# Side-chain replacements in a minibinder against the Clp protease proteolytic subunit

The starting design is a 73-residue minibinder that lays its first strand along a strand of the target, the ATP-dependent Clp protease proteolytic subunit. Every structure and binding effect described here is predicted by computation, not measured.

Target sequence: MATLICAQLLFLESENPEKDVFLYINSPGGVVTAGLSIYDTMQYIKPDVATLCMGQACSMGSLLLTAGKKGKRYALPNSRIMIHQPSGGFQGQATDIEIHAREIIELRKRLNNLYVGHTGQKLSVIESNMERDNFMGAEKALEFGLIDKVISDRSEVGKENKKSK

Starting design: SNHDIDAYILLVMIAKDEDGVPRTYARVFPAPDPALTMALLAERLDKLFEANPEPSFEEVVDIVEDVIAEVNN

In silico complex, binder last:
Amino acid sequence: MATLICAQLLFLESENPEKDVFLYINSPGGVVTAGLSIYDTMQYIKPDVATLCMGQACSMGSLLLTAGKKGKRYALPNSRIMIHQPSGGFQGQATDIEIHAREIIELRKRLNNLYVGHTGQKLSVIESNMERDNFMGAEKALEFGLIDKVISDRSEVGKENKKSK
Amino acid sequence: SNHDIDAYILLVMIAKDEDGVPRTYARVFPAPDPALTMALLAERLDKLFEANPEPSFEEVVDIVEDVIAEVNN
């Protein structure tokens, strides 16, 4: 799953390393480890990766959205963006449960630090906002630092004389 | 060919298949005029998601292809 997306990012880099890649995201969430491989690939390749939220960017989808090139992270006006800590569960002997709990706590720390880096928010702010499902509209996500621009102005409010005829 | 493409769109979408199972879909599209393509996509996709918050991958692809065709003519 993530392998296809990573391969496509690498392919687009090989086709033209100087052209932006526009990553359009509509995701209710997904597997965190798969998303981190996409995240790493986005940071690794030479082209700027511009991101656009359409519909929703939840959980890992919100990480990929905010991981776009600073200044090139967008959302549609009716988008829903959600951040939260990773979740999981395990049944087993006590030691097995402890091992899995440590892993998800370490993952949470890693994700929180990524959001700090991309939003510029303090870690304590990220931690509190990630504690439970935190749904944001596009404008609130902009204020929080998850995106750079809400694409709501098709008419370009100033009524610029477009090349109509 | 590649020098005529100003950008690429990598559409990544999680949508339910015919059995209601979430699947990841990904598809690449050329964007010969990224500013115009983004503007048209933003308008049409916003309208789509407002009317249907869970569109199929095919519905989104159809809109993307229509916009690219308009930009290219």
């Amino acid at each position: 799953m993530a392998t296809l997306i990573c391969a496509q990012l690498l392919f687009l880099e090989s086709e033209n390393p100087e052209k932006d890649v526009f990553l359009y995201i509509n995701s209710p969430g997904g597997v965190v480890t798969a998303g981190l491989s996409i995240y790493d690939t986005m940071q690794y390749i030479k082209p700027d990766v511009a991101t656009l939220c359409m519909g929703q960017a939840c959980s890992m989808g919100s990480l990929l959205l905010t991981a776009g090139k600073k200044g090139k992270r967008y959302a549609l006006p009716n988008s829903r963006i959600m951040i939260h800590q990773p979740s999981g569960g395990f049944q087993g002997q006590a030691t097995d449960i402890e091992i899995h709990a440590r892993e998800i706590i370490e993952l949470r720390k890693r994700l929180n630090n990524l959001y700090v880096g991309h939003t510029g928010q303090k870690l304590s702010v990220i931690e509190s906002n990630m504690e439970r499902d935190n749904f944001m509209g596009a404008e609130k996500a902009l204020e929080f630092g998850l995106i750079d621009k809400v694409i709501s102005d098709r008419s370009e409010v100033g009524k610029e004389n477009k090349k109509s005829k | 060919s590649n020098h005529d493409i100003d950008a690429y769109i990598l559409l990544v979408m999680i949508a339910k298949d015919e059995d209601g199972v979430p699947r990841t879909y990904a598809r690449v599209f050329p964007a010969p005029d990224p500013a115009l393509t983004m503007a048209l996509l933003a308008e049409r996709l916003d309208k789509l998601f407002e009317a249907n918050p869970e569109p199929s991958f095919e519905e989104v692809v159809d809109i993307v292809e229509d916009v690219i065709a308009e930009v290219n003519n």

Binder Tyr8, Leu10, Val12 and Ile14 form a ladder of backbone hydrogen bonds with target Asp20, Phe22, Tyr24 and Asn26. On one face of this shared sheet, the binder's first two strands meet the target helix bearing Ile5, Gln8 and Leu12. On the other, the binder's first helix runs from target Phe22, past Tyr24 and Ile151, to the loop containing Leu76, Pro77 and Asn78. Each variant is made from the running best and compared with it.

## 1. A39I

With A39I, the modelled interaction stays about the same, and the starting design remains the running best. Binder Ala39, in the first helix, rests against target Arg154, whereas isoleucine only grazes target Glu156 and Val157. The added hydrocarbon seems to find little to bury itself against.

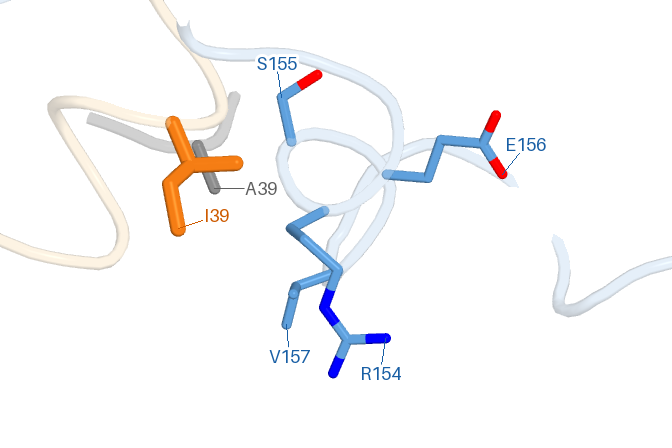
A39I, with the old side chain in gray, the new one in orange, and target Arg154, Ser155, Glu156 and Val157 in blue. Only one of the repeated predictions is pictured each time, with dashes for its possible hydrogen bonds; the text counts only contacts that most of the models share.

## 2. P34K

P34K makes the modelled interaction much stronger and is carried forward. Binder Pro34, early in the first helix, lies against target Phe22. Lysine keeps that contact and adds a salt bridge to target Asp20. Its construction plausibly suits the site, with a hydrocarbon stem for the aromatic ring and a positive tip for the nearby carboxylate.

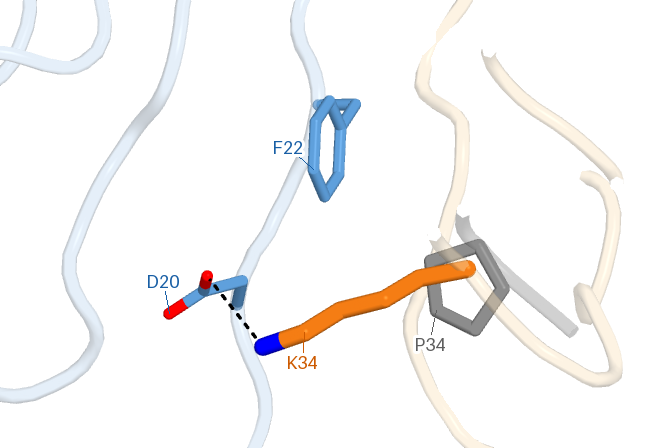
P34K beside target Asp20 and Phe22.

## 3. D6S, L10F and F49G

Together, D6S, L10F and F49G leave the modelled interaction far weaker and are dropped. No reliable arrangement of the complex emerges, so only the old contacts can guide us. Binder Asp6 merely brushes target Lys19, but binder Leu10 fits among target Gln8, Leu9 and Leu23, and binder Phe49 covers target Asn26, Met54 and Gly55. A ring at position 10 could crowd the paired strands, while glycine at 49 removes a broad surface and may loosen the helix. Their effects cannot be separated.

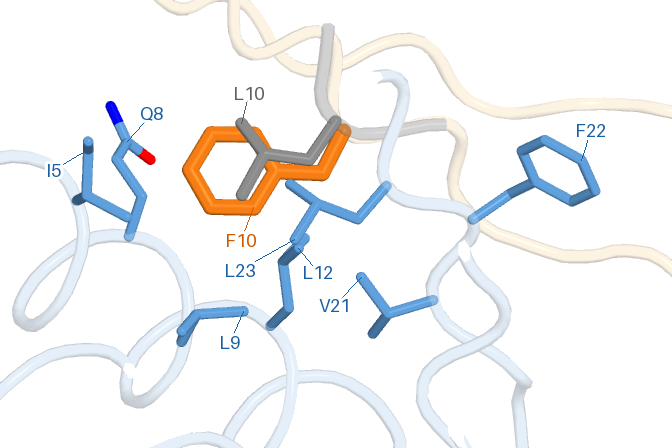
L10F among target residues including Gln8, Leu9 and Leu23.

## 4. K34S

The modelled interaction weakens with K34S, so lysine stays. Binder Ser34 still touches target Phe22, but it is short and uncharged, and the salt bridge to target Asp20 is gone. This suggests that the charge pair is part of what lysine contributes.

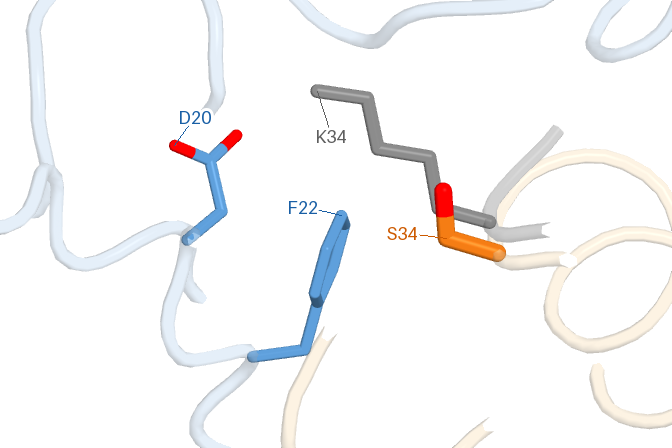
K34S with target Asp20 and Phe22.

## 5. A42W

A42W gives a weaker modelled interaction and is not kept. Binder Ala42 sits in the first helix against target Ile151. Tryptophan retains that contact, reaches target Tyr74 and hydrogen-bonds to target Tyr24. Salt bridges also appear from binder Asp6 and Glu43 to target Lys19 and Arg154, respectively. However, binder Ala7 loses target Asp20, and binder Asp46 loses a hydrogen bond to target Asn78. Accommodating the bulky indole may cost more than the new contacts return.

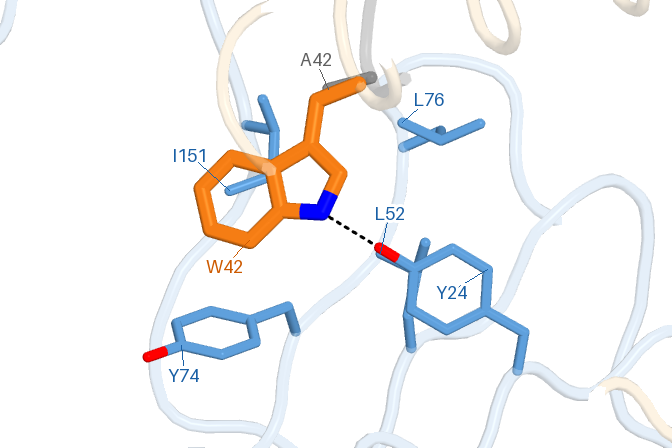
A42W near target Tyr24, Tyr74 and Ile151.

## 6. I14L

After I14L, the modelled interaction is much weaker, and the running best keeps isoleucine. Binder Ile14 ends the strand ladder, with its side chain against target Ser27 and Pro28. Leucine preserves the backbone bond to target Asn26 and the Pro28 contact but loses Ser27, while binder Ile5 gains a backbone hydrogen bond to target Lys19. Isoleucine's beta branching may suit this strand better, although the contact changes look small for so large a loss.

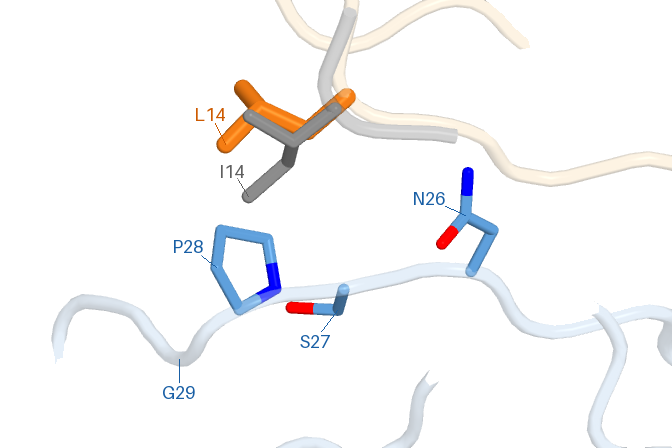
I14L alongside target Asn26, Ser27, Pro28 and Gly29.

## 7. P22M

P22M strengthens the modelled interaction and joins the running best. Binder Pro22, in the second strand, has no lasting contact with the target, whereas methionine reaches target Pro28. A flexible, nonpolar side chain is a reasonable partner for that ring. Removing proline may also let the binder strand adopt a more regular shape.

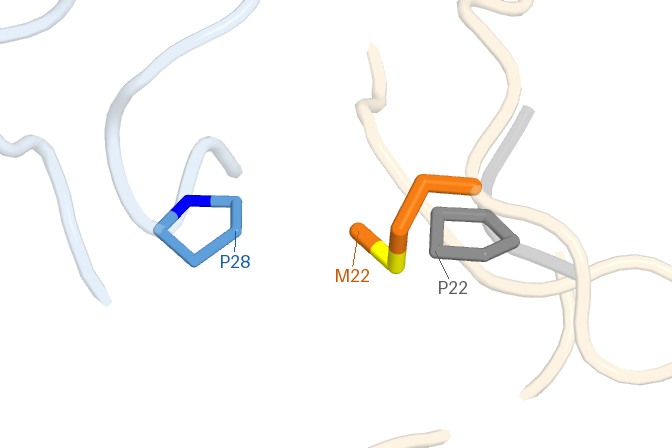
P22M next to target Pro28.

## 8. A7L, D46F and E50H

The variant carrying A7L, D46F and E50H has a weaker modelled interaction and is set aside. Binder Ala7 touches target Asp20 and Phe22, but leucine keeps only Phe22. At binder position 46, contact shifts from target Leu76 and Pro77 to Pro77 and Asn78. Binder His50, like the glutamate before it, hardly reaches target Asn78, and binder Asp6 gains a salt bridge to target Lys19. Extra bulk at 7 or 46 may fit poorly, but neither replacement is isolated here.

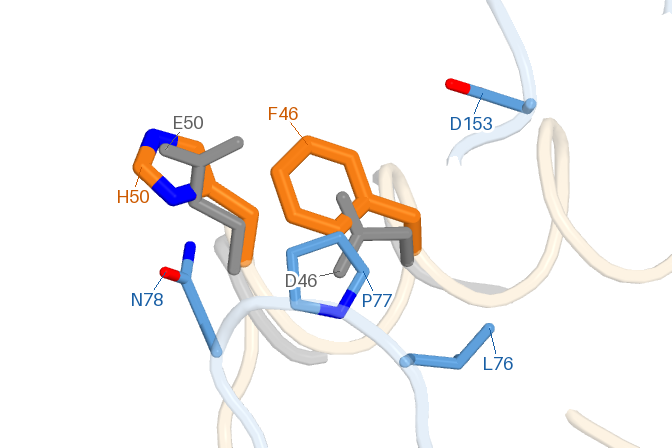
D46F and E50H by target Leu76, Pro77, Asn78 and Asp153.

## 9. K34E

With K34E, the modelled interaction gets weaker, and lysine is again retained. Binder Glu34 maintains the contact with target Phe22 but puts a negative charge beside target Asp20, where the salt bridge was. Since proline, serine and glutamate all touch the ring and all fare worse than lysine, positive charge is the likeliest distinction.

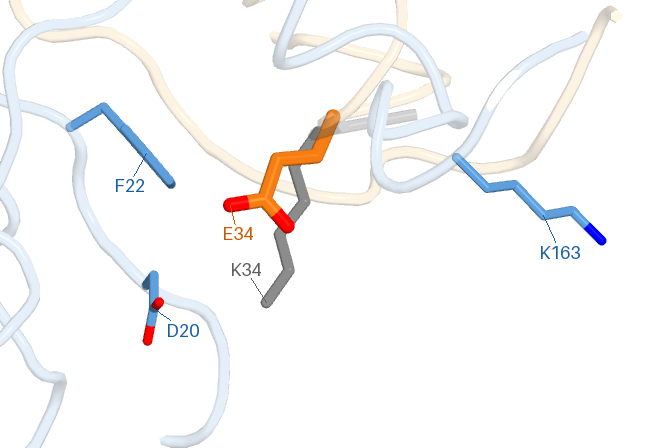
K34E with target Asp20, Phe22 and Lys163.

## 10. D46I

D46I sharply weakens the modelled interaction and is discarded. In the running best, binder Asp46 lies against target Leu76 and Pro77, and in the starting design it also hydrogen-bonds to target Asn78. With isoleucine, the binder cannot be placed with confidence, leaving no new contacts to interpret. A branched, nonpolar side chain may be a poor match for this loop's shape and polar groups.

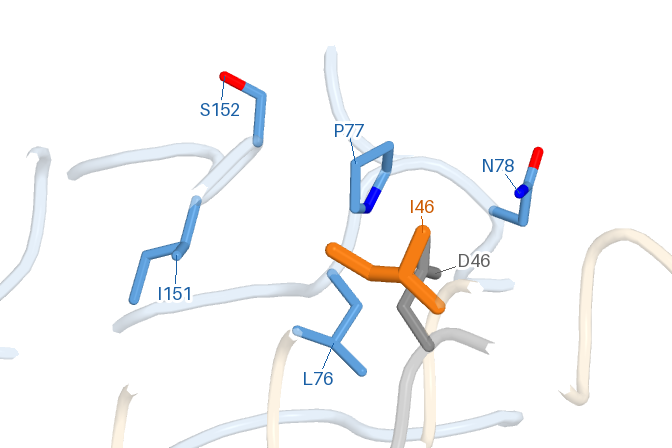
D46I near target residues including Leu76, Pro77 and Asn78.

## 11. Y8W, A39R and L45G

Combining Y8W, A39R and L45G makes the modelled interaction far weaker, and none is kept. Binder Tyr8 belongs to the strand ladder and leans on target Leu12, Asn16 and Lys19. Binder Leu45 meets target Tyr24, while binder Ala39 now has no consistent partner. The variant's pose is too uncertain to read. Tryptophan might crowd the target helix, and glycine might leave a cavity, but the loss cannot be assigned to any one replacement.

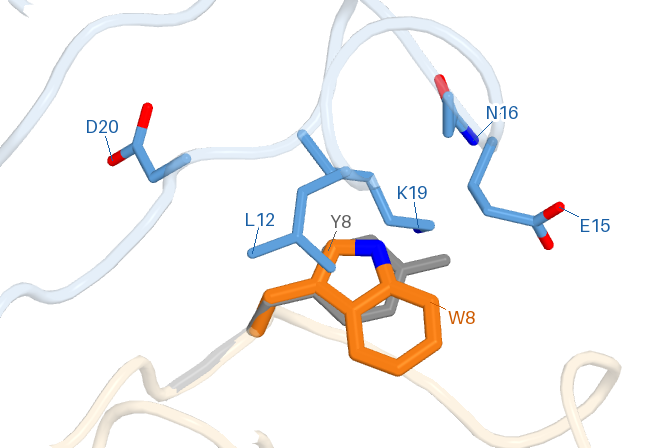
Y8W with target Leu12, Glu15, Asn16, Lys19 and Asp20.

## 12. A26T, A35E and E50V

Together, A26T, A35E and E50V make the modelled interaction stronger, and all three are carried forward. In the binder's second strand, Ala26 touches target Ile5, whereas threonine meets target Leu4 and hydrogen-bonds to target Gln8. Binder Val50 settles against target Asn78, which glutamate only skims. Binder position 35 makes no sustained contact as either residue. Threonine's methyl and hydroxyl seem suited to the partly polar target helix, and valine may improve the fit at the loop, but the gain belongs to the set.

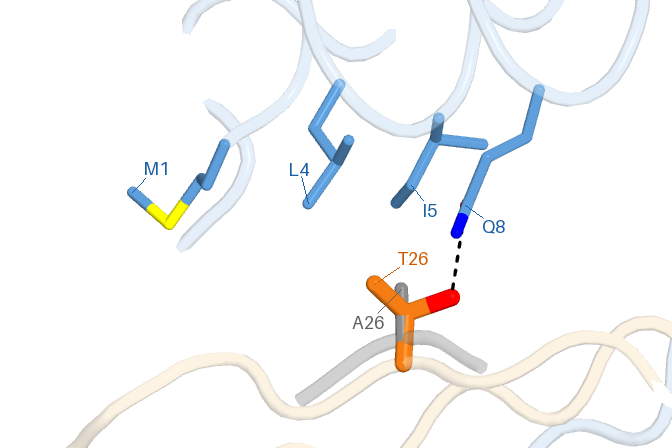
A26T facing target Met1, Leu4, Ile5 and Gln8.

## 13. L40T

L40T leaves the modelled interaction essentially unchanged and is not adopted. Neither leucine nor threonine at this position in the binder's first helix engages the target consistently, which probably explains why a smaller, more polar side chain is tolerated.

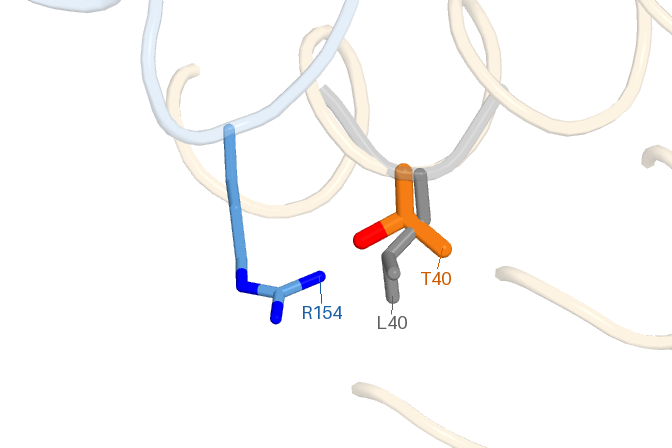
L40T shown with target Arg154.

## 14. L36E

The modelled interaction holds about level with L36E, so the running best stands. Binder position 36, also in the first helix, lacks a stable target partner before and after. The new negative charge apparently meets nothing that appreciably attracts or repels it.

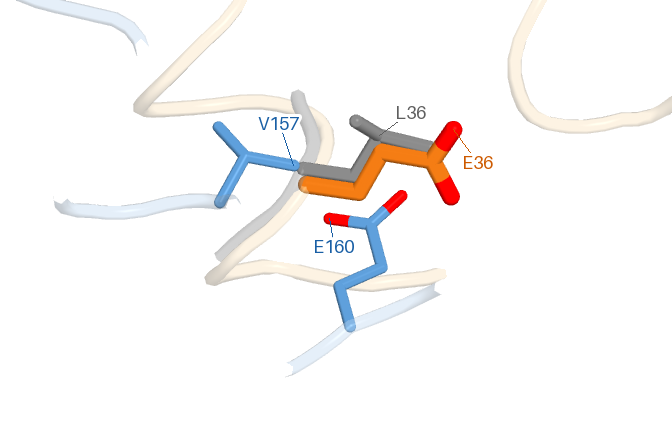
L36E shown with target Val157 and Glu160.

## 15. I9V

I9V makes little difference to the modelled interaction, and isoleucine stays. In the binder's first strand, both residues rest on target Tyr24, and in the variant binder Leu10 also picks up target Val21. Valine preserves the beta branching and nonpolar character, so isoleucine's extra carbon appears dispensable here.

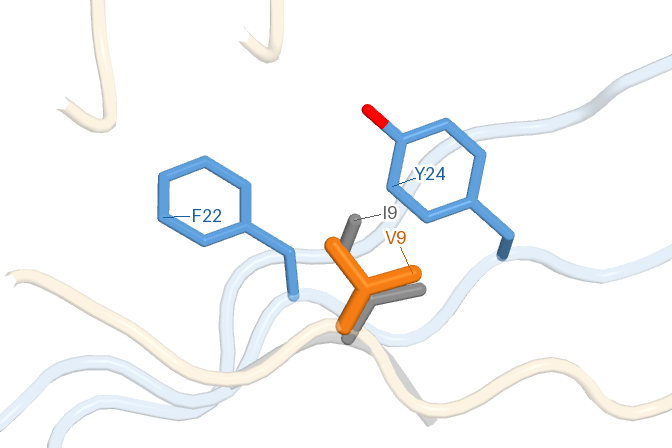
I9V beside target Phe22 and Tyr24.

## 16. M38Q, L45I and D46E

With M38Q, L45I and D46E, the modelled interaction is about as strong as before, and the set is not taken up. Binder Met38 touches target Phe22, Tyr74 and Ile151, but glutamine keeps only Phe22. Binder Ile45 retains leucine's contact with target Tyr24 and adds target Met54 and Leu76. These changes may offset each other, or each may matter little.

Binder Asp46 now contacts target Leu76, Pro77 and Asn78, hydrogen-bonding to the asparagine's backbone and side chain. Glutamate reproduces this pattern, suggesting that the loop accepts a carboxylate on either length of side chain.

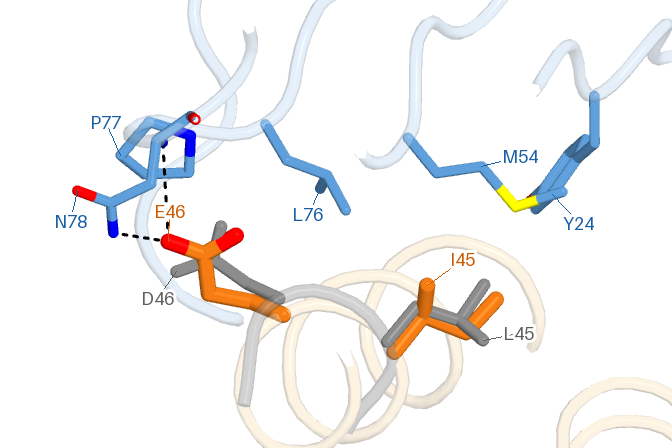
D46E and L45I with target Tyr24, Met54, Leu76, Pro77 and Asn78.

## 17. D6P

D6P weakens the modelled interaction and is left out. Aspartate and proline alike make only glancing contact with target Lys19. Nearby, binder Ile5 gains contact with that lysine, and binder Tyr8 trades target Asn16 for Glu15. Proline's constrained backbone may disturb the entry into the binder's first strand, though the contacts alone do not settle the cause.

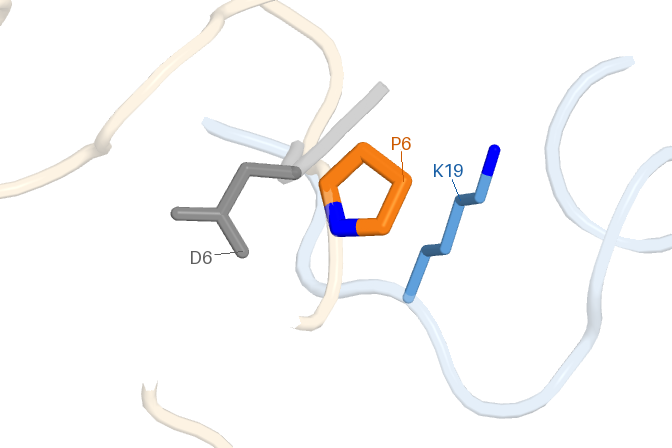
D6P next to target Lys19.

## The overall best design and what the target wants

The overall best is variant 12, which carries P22M, A26T, P34K, A35E and E50V. Its modelled interaction is far stronger than the starting design's, and its interface is predicted with confidence.

Final design: SNHDIDAYILLVMIAKDEDGVMRTYTRVFPAPDKELTMALLAERLDKLFVANPEPSFEEVVDIVEDVIAEVNN

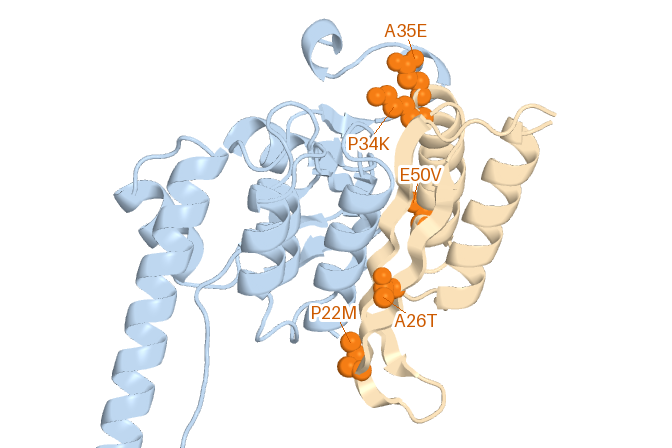
The whole final complex, with the target in pale blue, the binder in pale orange and the side chains that differ from the start as orange spheres.

The predictions favor a binder strand paired with the target from Asp20 to Asn26, carrying Tyr8, Leu10, Val12 and Ile14, with isoleucine or valine at position 9. On the binder's second strand, they favor methionine at 22 to reach target Pro28. Threonine at 26 offers a hydrogen bond to target Gln8, although its support comes only in combination with binder Glu35 and Val50.

Along the binder's first helix, the predictions favor a positive side chain at 34 for target Asp20, a small one at 42 against target Ile151, and a carboxylate at 46 for the target loop around Asn78. Binder Met38, Leu41, Leu45 and Phe49 supply nonpolar cover over target Phe22, Tyr24 and Met54, while the single replacements at binder positions 36, 39 and 40 change little.

The binder replacements to avoid, as modelled, are proline at 6, leucine at 14, serine or glutamate at 34, tryptophan at 42 and isoleucine at 46. Larger side chains at 7, 8 and 10, phenylalanine at 46 and glycine at 45 or 49 also deserve caution, though the evidence against them comes only from combined replacements.